Mutating a minibinder against an archaeal HEPN domain-containing protein

The target was a HEPN domain-containing protein from Archaea.

Target sequence: MDRIIKEKISADHLLYVSLKYTKTSEVIMNLLLRWAIMIEYGFETMLKHAKKKKMIKSIPVSPKPMMDLIRETFKDEKVIIETLDLYEMFRRIETLKKESEGEFRKNVALKVNYRGEVIKVNLELLKDYSMKLEKFINYLKQFLSS

Starting binder sequence: QEEFLRFFKRFFGDKLEPFLEEEKEYLGNEDIVRDLYQIINSQARKEGISPTFEEFKEILEELAQ

The two are predicted to dock like this:
Amino acid sequence: MDRIIKEKISADHLLYVSLKYTKTSEVIMNLLLRWAIMIEYGFETMLKHAKKKKMIKSIPVSPKPMMDLIRETFKDEKVIIETLDLYEMFRRIETLKKESEGEFRKNVALKVNYRGEVIKVNLELLKDYSMKLEKFINYLKQFLSS
Amino acid sequence: QEEFLRFFKRFFGDKLEPFLEEEKEYLGNEDIVRDLYQIINSQARKEGISPTFEEFKEILEELAQ
């Protein structure tokens, strides 16, 4: 949990302070990457606990099998499935086709081409992502206590 | 250093003081200060200014007092 909370603190600062004062799409990019790291630590911790509880036999070392195992093991948990979908996009953000919009302005955004759709990552969408990840962290805390 | 300080003041303009006031509580968090460095240094380099992390940190701490 300590590593996950550390990344959450850094991500919250990027979202609520750095983006506010710099208004750059670079902050948006860094935030999505920071969230990918946070989620990855969360998944690793979750699978370690799941193995301890004998819900799974082994922990994969590579991302694709790890995500497949989480999706299968937690298939009935909407929060986990939503977090997997976010993680899939966030971890690929550096290689996706993308374009900045509104640099140094209130409407700053990163337009990302993902699965044939253009997603406009602006402050409103980032706040929505933040809310979903807060639910993930809350779920993880409860799961680790079980 | 004086060149970076002038850039820093220019970049934030009237928002410099509110920015520094809000950042005060984060100055003890090295990960956050490094995140700030990466973002601000990226913008400074577009004008040919490239402080070291230690120079950035010293200026940030001094201005936030």

All structures and binding effects here were predicted from computer models, and none was measured.

Round 1 tried E23R+Y26I+D31K+Q43R. Binder E23 had hydrogen-bonded to target H13, Y26 had rested against that histidine, D31 had formed a salt bridge with target K6, and Q43 had touched target F104. Introduced into the starting sequence, the mutations produced a large loss in predicted binding and were dropped. No reliable bound structure emerged. Replacing both acids with bases plausibly disrupted their polar pairings, but no single mutation could be blamed.

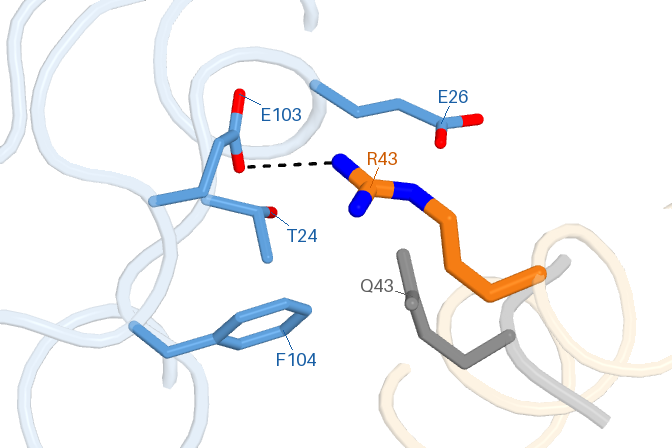
Q43R near target T24, E26, E103 and F104, with the old side chain gray, the new one orange and target residues blue. Dashes in these pictures mark polar contacts in a single prediction; only those that persist from model to model count as bonds in the text.

Round 2 tested E22Y. Binder E22, in helix 2, had lain against target V17 and Y21, with a salt bridge to K20 and a hydrogen bond to Y21. The substitution was about neutral for predicted affinity and was not kept. The tyrosine retained only the packing on Y21, while nearby contacts were reshuffled. The glutamate's polar bonds therefore seemed dispensable.

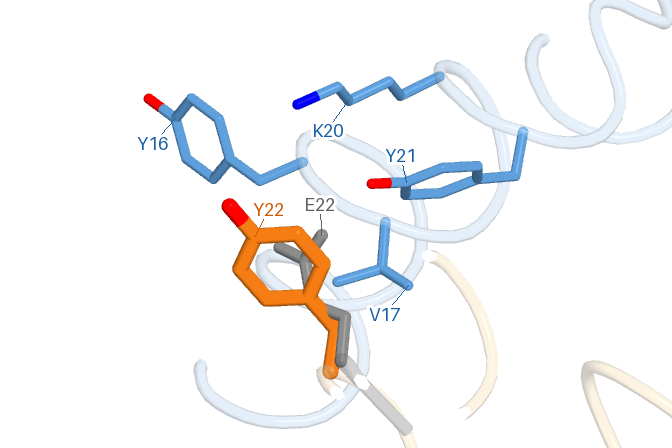
E22Y beside target Y16, V17, K20 and Y21.

Round 3 made F12L in binder helix 1, where the phenylalanine had packed against target Y21. With this mutation, engagement with the target was predicted to be impaired, so F12 stayed. The leucine only grazed Y21. It may have fitted this spot poorly, though the lighter contact was not necessarily the cause.

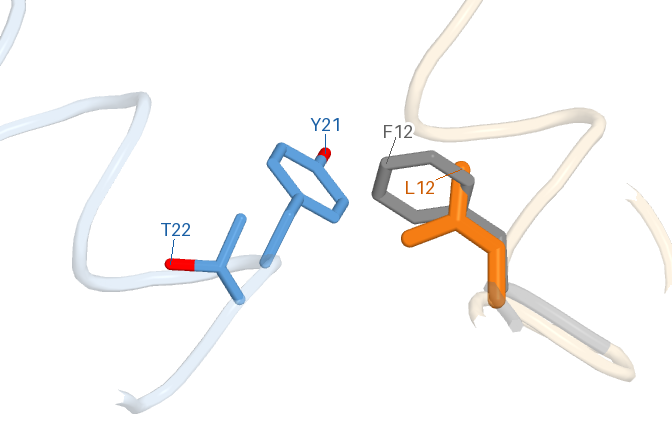
F12L beside target Y21 and T22.

Round 4 tried L36T in binder helix 3, replacing a leucine that had leaned on target H13. With T36 present, the binder's modelled hold tightened greatly, and this became the parent sequence. The threonine only brushed target H13 and S18, but binder F19 now reached target V17, and binder I32 reached target S10. A smaller, more polar side chain probably suited these polar neighbours and let the surrounding residues settle against the target.

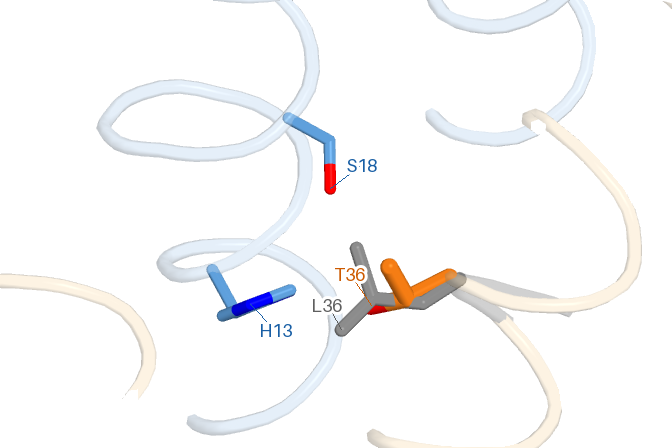
L36T beside target H13 and S18.

Round 5 combined F19K+E22D+D35E+I39R. Binder F19 and E22 had covered target V17 and Y21, with E22 also pairing with target K20. Binder D35 had made a salt bridge with target R34, and I39 had contacted target T22 and V27. In the parent sequence, the set caused a large drop in computed binding and was discarded. The model could not place the binder with confidence. Burying charges where F19 and I39 had sat was a likely cost, since charged groups give up water reluctantly.

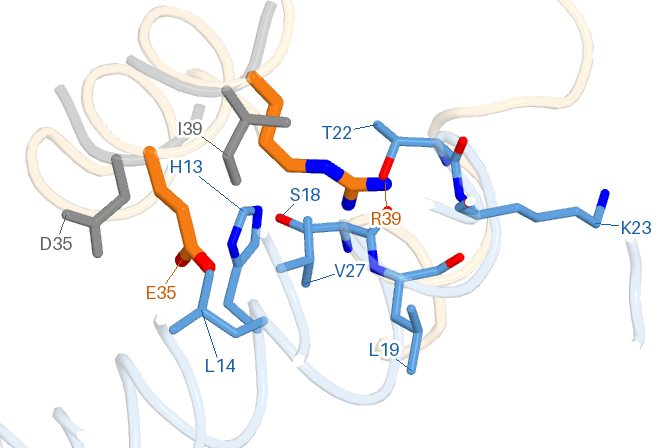
I39R and D35E laid onto the earlier design's pose, near target residues including L14, S18, T22 and V27.

Round 6 tested E3P+E22I+I32V+Q38K. Binder E3 had made no lasting target contact, and E22 still had its contacts with target V17, K20 and Y21. Binder I32 had touched target I9, S10 and H13, while Q38 had skimmed target E26. The substitutions enhanced predicted affinity and all entered the parent sequence.

I22 gave up the polar bonds but still covered V17 and Y21, a nonpolar surface that should suit isoleucine. V32 kept S10 and H13, K38 lay loosely by target E26 and N30, and P3 made no steady contact. Binder I39 also gained packing on target E26. The credit could not be divided among the mutations.

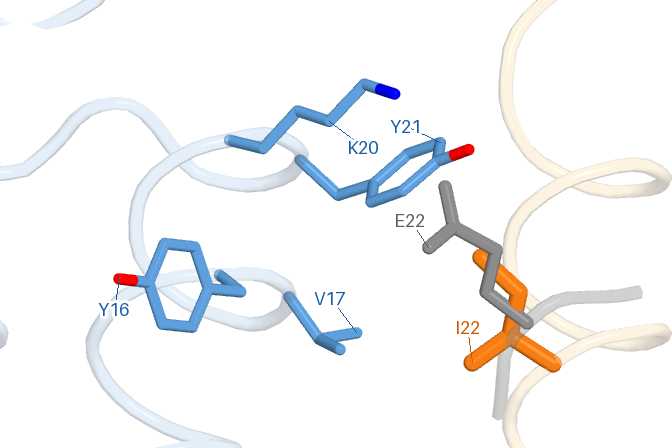
E22I beside target Y16, V17, K20 and Y21.

Round 7 made P18D in binder helix 2, where the proline had rested on target Y21. With the aspartate, predicted engagement was roughly preserved, and the parent sequence was left unchanged. D18 hardly reached Y21. Binder F12 lost target T22 and binder I39 lost target E26, but binder K15 also moved away from the like charge of target K23. These changes may have offset each other, or simply mattered little.

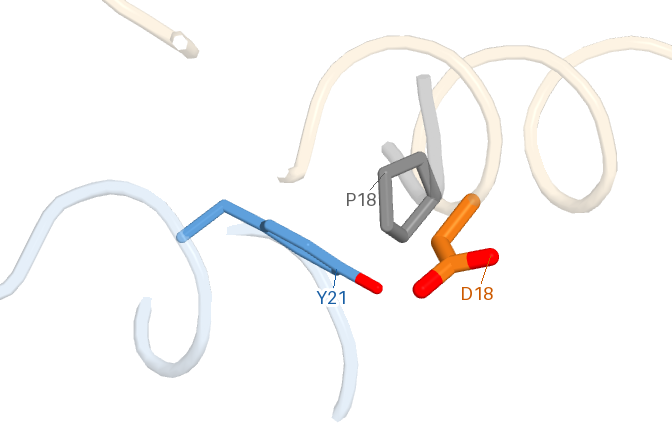
P18D beside target Y21.

Round 8 tried F11Q+K15L+I22L+E23R. Binder F11 had packed against target T22 and F104, and K15 had lain on target Y21 near K23. Binder I22 had covered target V17 and Y21, and E23 had bonded to target H13. With these present, the predicted hold loosened sharply, and none was kept. There was no dependable complex to inspect. Losing the F11 ring or the E23 hydrogen bond could each have contributed.

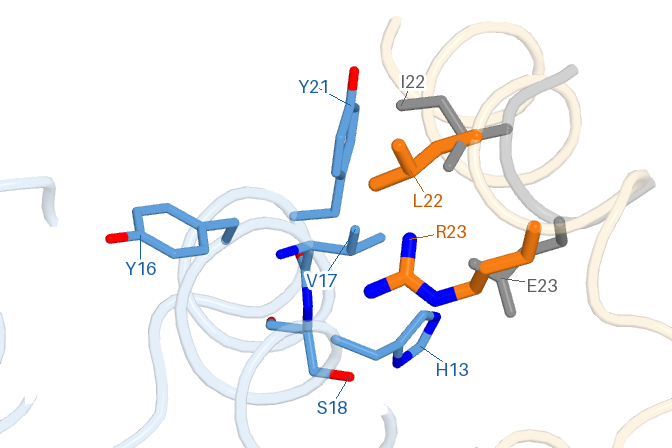
I22L and E23R laid onto the earlier design's pose, near target H13, Y16, V17, S18 and Y21.

Round 9 paired K38L+Q43H in binder helix 3. K38 had lightly touched target E26 and N30, and Q43 had sat against target F104. Introduced into the parent sequence, the pair produced a large predicted loss in binding and was rejected. H43 still met F104 and L38 still grazed E26, but binder F12 lost target T22 and binder I39 lost target E26. Removing a positive charge near that glutamate might have hurt, as might placing a rigid ring at position 43.

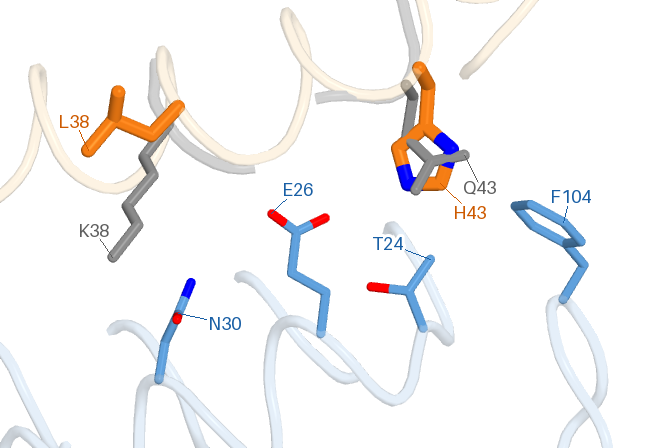
Q43H and K38L near target T24, E26, N30 and F104.

Round 10 tested I39L. Binder I39 had nestled against target T22, E26 and V27. The substitution reduced predicted affinity, so the isoleucine remained. L39 kept E26 and V27 but lost target T22, as did binder F12. Leucine is the same size as isoleucine but branches farther from the backbone, so shape probably mattered here as well as hydrophobicity.

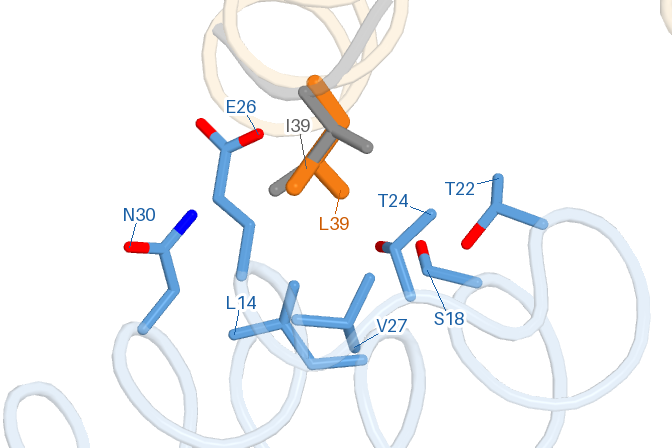
I39L among target residues including T22, E26, V27 and N30.

Round 11 made Q43R alone, changing the binder glutamine that had touched target F104. With the arginine, engagement was predicted to be severely impaired, and it was not adopted. R43 still contacted F104, but binder F11 lost that ring and binder F12 lost target T22. The larger side chain may have disturbed the seating of helix 1. Histidine had also accompanied a loss, suggesting that merely touching F104 from this position was not enough.

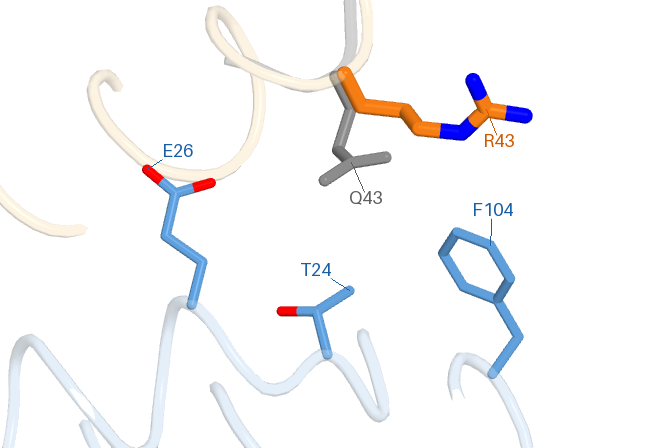
Q43R beside target T24, E26 and F104.

Round 12 combined P18E+E23K+V32I+A64V. Binder P18 had contacted target Y21, E23 had hydrogen-bonded to target H13, and V32 had touched target S10 and H13. A64, in binder helix 4, had no persistent target contact. Under these mutations the computed hold weakened greatly, and the parent sequence stood. No trustworthy binding arrangement was found. E23K was the leading suspect, because position 18 had already tolerated an acid and earlier parents had carried I32.

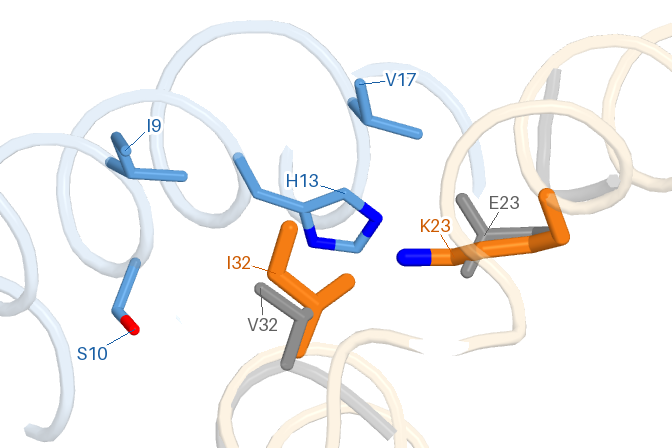
E23K and V32I laid onto the earlier design's pose, near target I9, S10, H13 and V17.

Round 13 tried F19Y+E23I+Y26I+D31E. Binder F19 had covered target V17 and Y21, E23 and Y26 had both engaged target H13, and D31 had paired with target K6. In the parent sequence, the set led to a steep fall in predicted binding and was set aside. The binder's placement became uncertain. Changing both of these histidine partners together may have undone that part of the interface, although the other mutations could not be cleared.

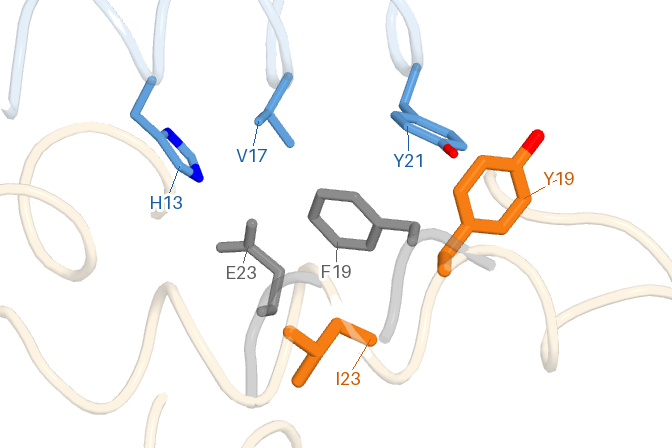
F19Y and E23I laid onto the earlier design's pose, near target H13, V17 and Y21.

Round 14 tested F19V, at the binder ring that had spanned target V17 and Y21. The substitution strongly reduced predicted affinity and was not retained. V19 reached only Y21, and binder F11 and F12 both lost target T22, while binder K15 moved away from target K23. Valine was probably too short to fill the space and support the neighbouring packing.

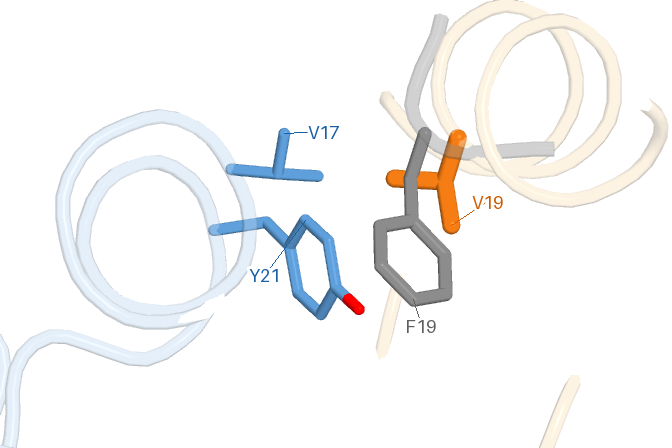
F19V beside target V17 and Y21.

Round 15 paired K15W+K38L. K15, in a binder loop, had rested on target Y21 close to the positive K23, and binder K38 had brushed target E26 and N30. With both replaced, engagement was expected to be badly impaired, so the lysines stayed. The prediction gave no convincing complex. Removing a possible charge repulsion had not been enough to help. Tryptophan may have been too bulky, but K38L had also been present in the loss of round 9.

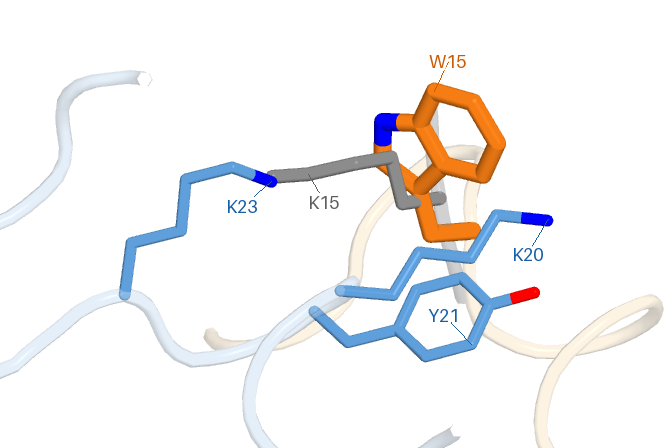
K15W beside target K20, Y21 and K23.

Round 16 made E23R by itself. Binder E23 had both packed on target H13 and hydrogen-bonded to it. With R23 present, the predicted hold loosened drastically, and the mutation was discarded. No bound structure could be assigned with confidence. A carboxylate can accept a hydrogen bond from histidine, whereas the arginine side chain cannot, which probably explained the effect. This mutation alone could have accounted for the losses in rounds 1 and 8.

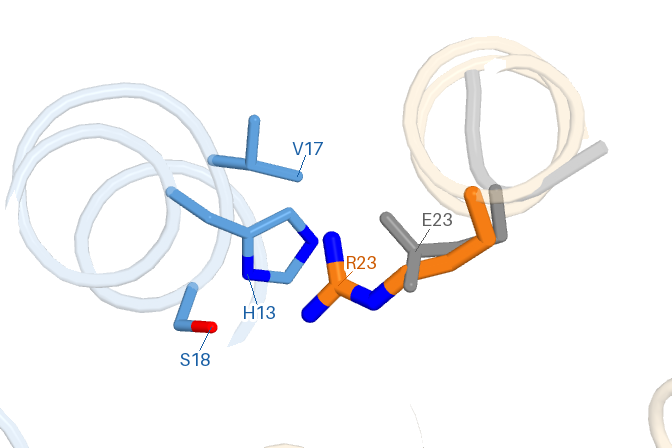
E23R laid onto the earlier design's pose, near target H13, V17 and S18.

Round 17 tried E23V+D31E, altering the binder's hydrogen-bond partner for target H13 and its salt-bridge partner for target K6. Introduced into the parent sequence, the pair produced a large loss in computed binding and was dropped. Again the model found no reliable fit. D31E kept its charge, whereas valine removed the hydrogen-bonding group, so position 23 was the likelier cause. Nonpolar and positive replacements there had now both accompanied large predicted losses.

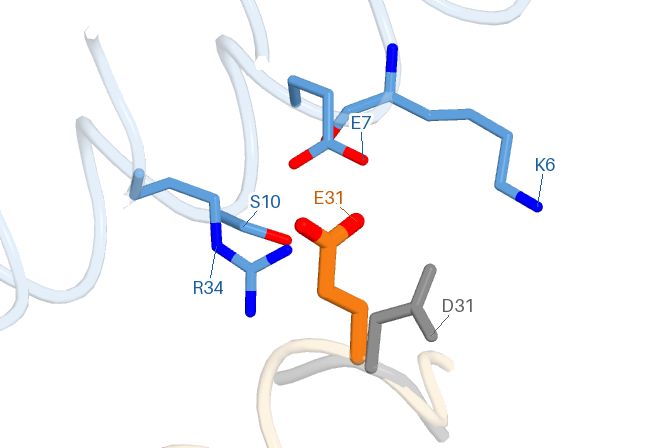
D31E laid onto the earlier design's pose, near target K6, E7, S10 and R34.

Round 18 tested E2S+F12I. Binder E2 had made no steady contact with the target, while F12 had packed against target Y21 and T22. The substitutions enhanced predicted affinity and were carried forward. S2 made no regular contact either, I12 only grazed Y21, and binder P18 lost its packing on that tyrosine. The contacts did not explain the gain. Leucine had made a similarly faint contact in round 3 yet fared worse, so the difference could have come from side-chain shape, E2S or the changed parent sequence.

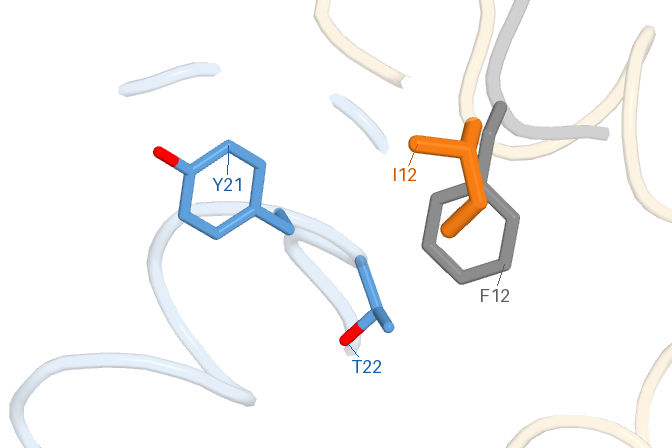
F12I beside target Y21 and T22.

That variant was the best overall. It carried E2S+E3P+F12I+E22I+I32V+L36T+Q38K, had a confidently modelled interface, and was predicted to bind far better than the starting design.

Final binder sequence: QSPFLRFFKRFIGDKLEPFLEIEKEYLGNEDVVRDTYKIINSQARKEGISPTFEEFKEILEELAQ

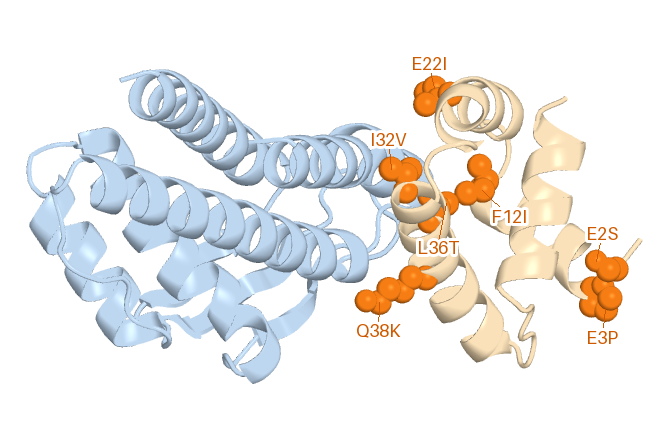
The final complex, with the target pale blue, the binder pale orange and the side chains that differ from the start as orange spheres.

Around target H13, the predictions favored a glutamate at binder position 23 to make the hydrogen bond, with Y26 and V32 packed alongside and a small threonine in place of leucine at 36. On target V17 and Y21, they favored the large ring of binder F19 and accepted the nonpolar I22 beside it. Binder I39 suited target T22, E26 and V27 better than leucine did, and the neutral Q43 was preferred at target F104, where binder F11 also packed.

The best model also kept salt bridges from binder D31 to target K6 and from binder D35 to target R34, plus a hydrogen bond from binder S42 to target E26, though none was tested in isolation. The predictions argued most clearly against reversing the charge at binder position 23, shrinking F19 and placing arginine at 43. Less directly, they disfavored nonpolar residues at 23 or 38 and charges at 19 or 39.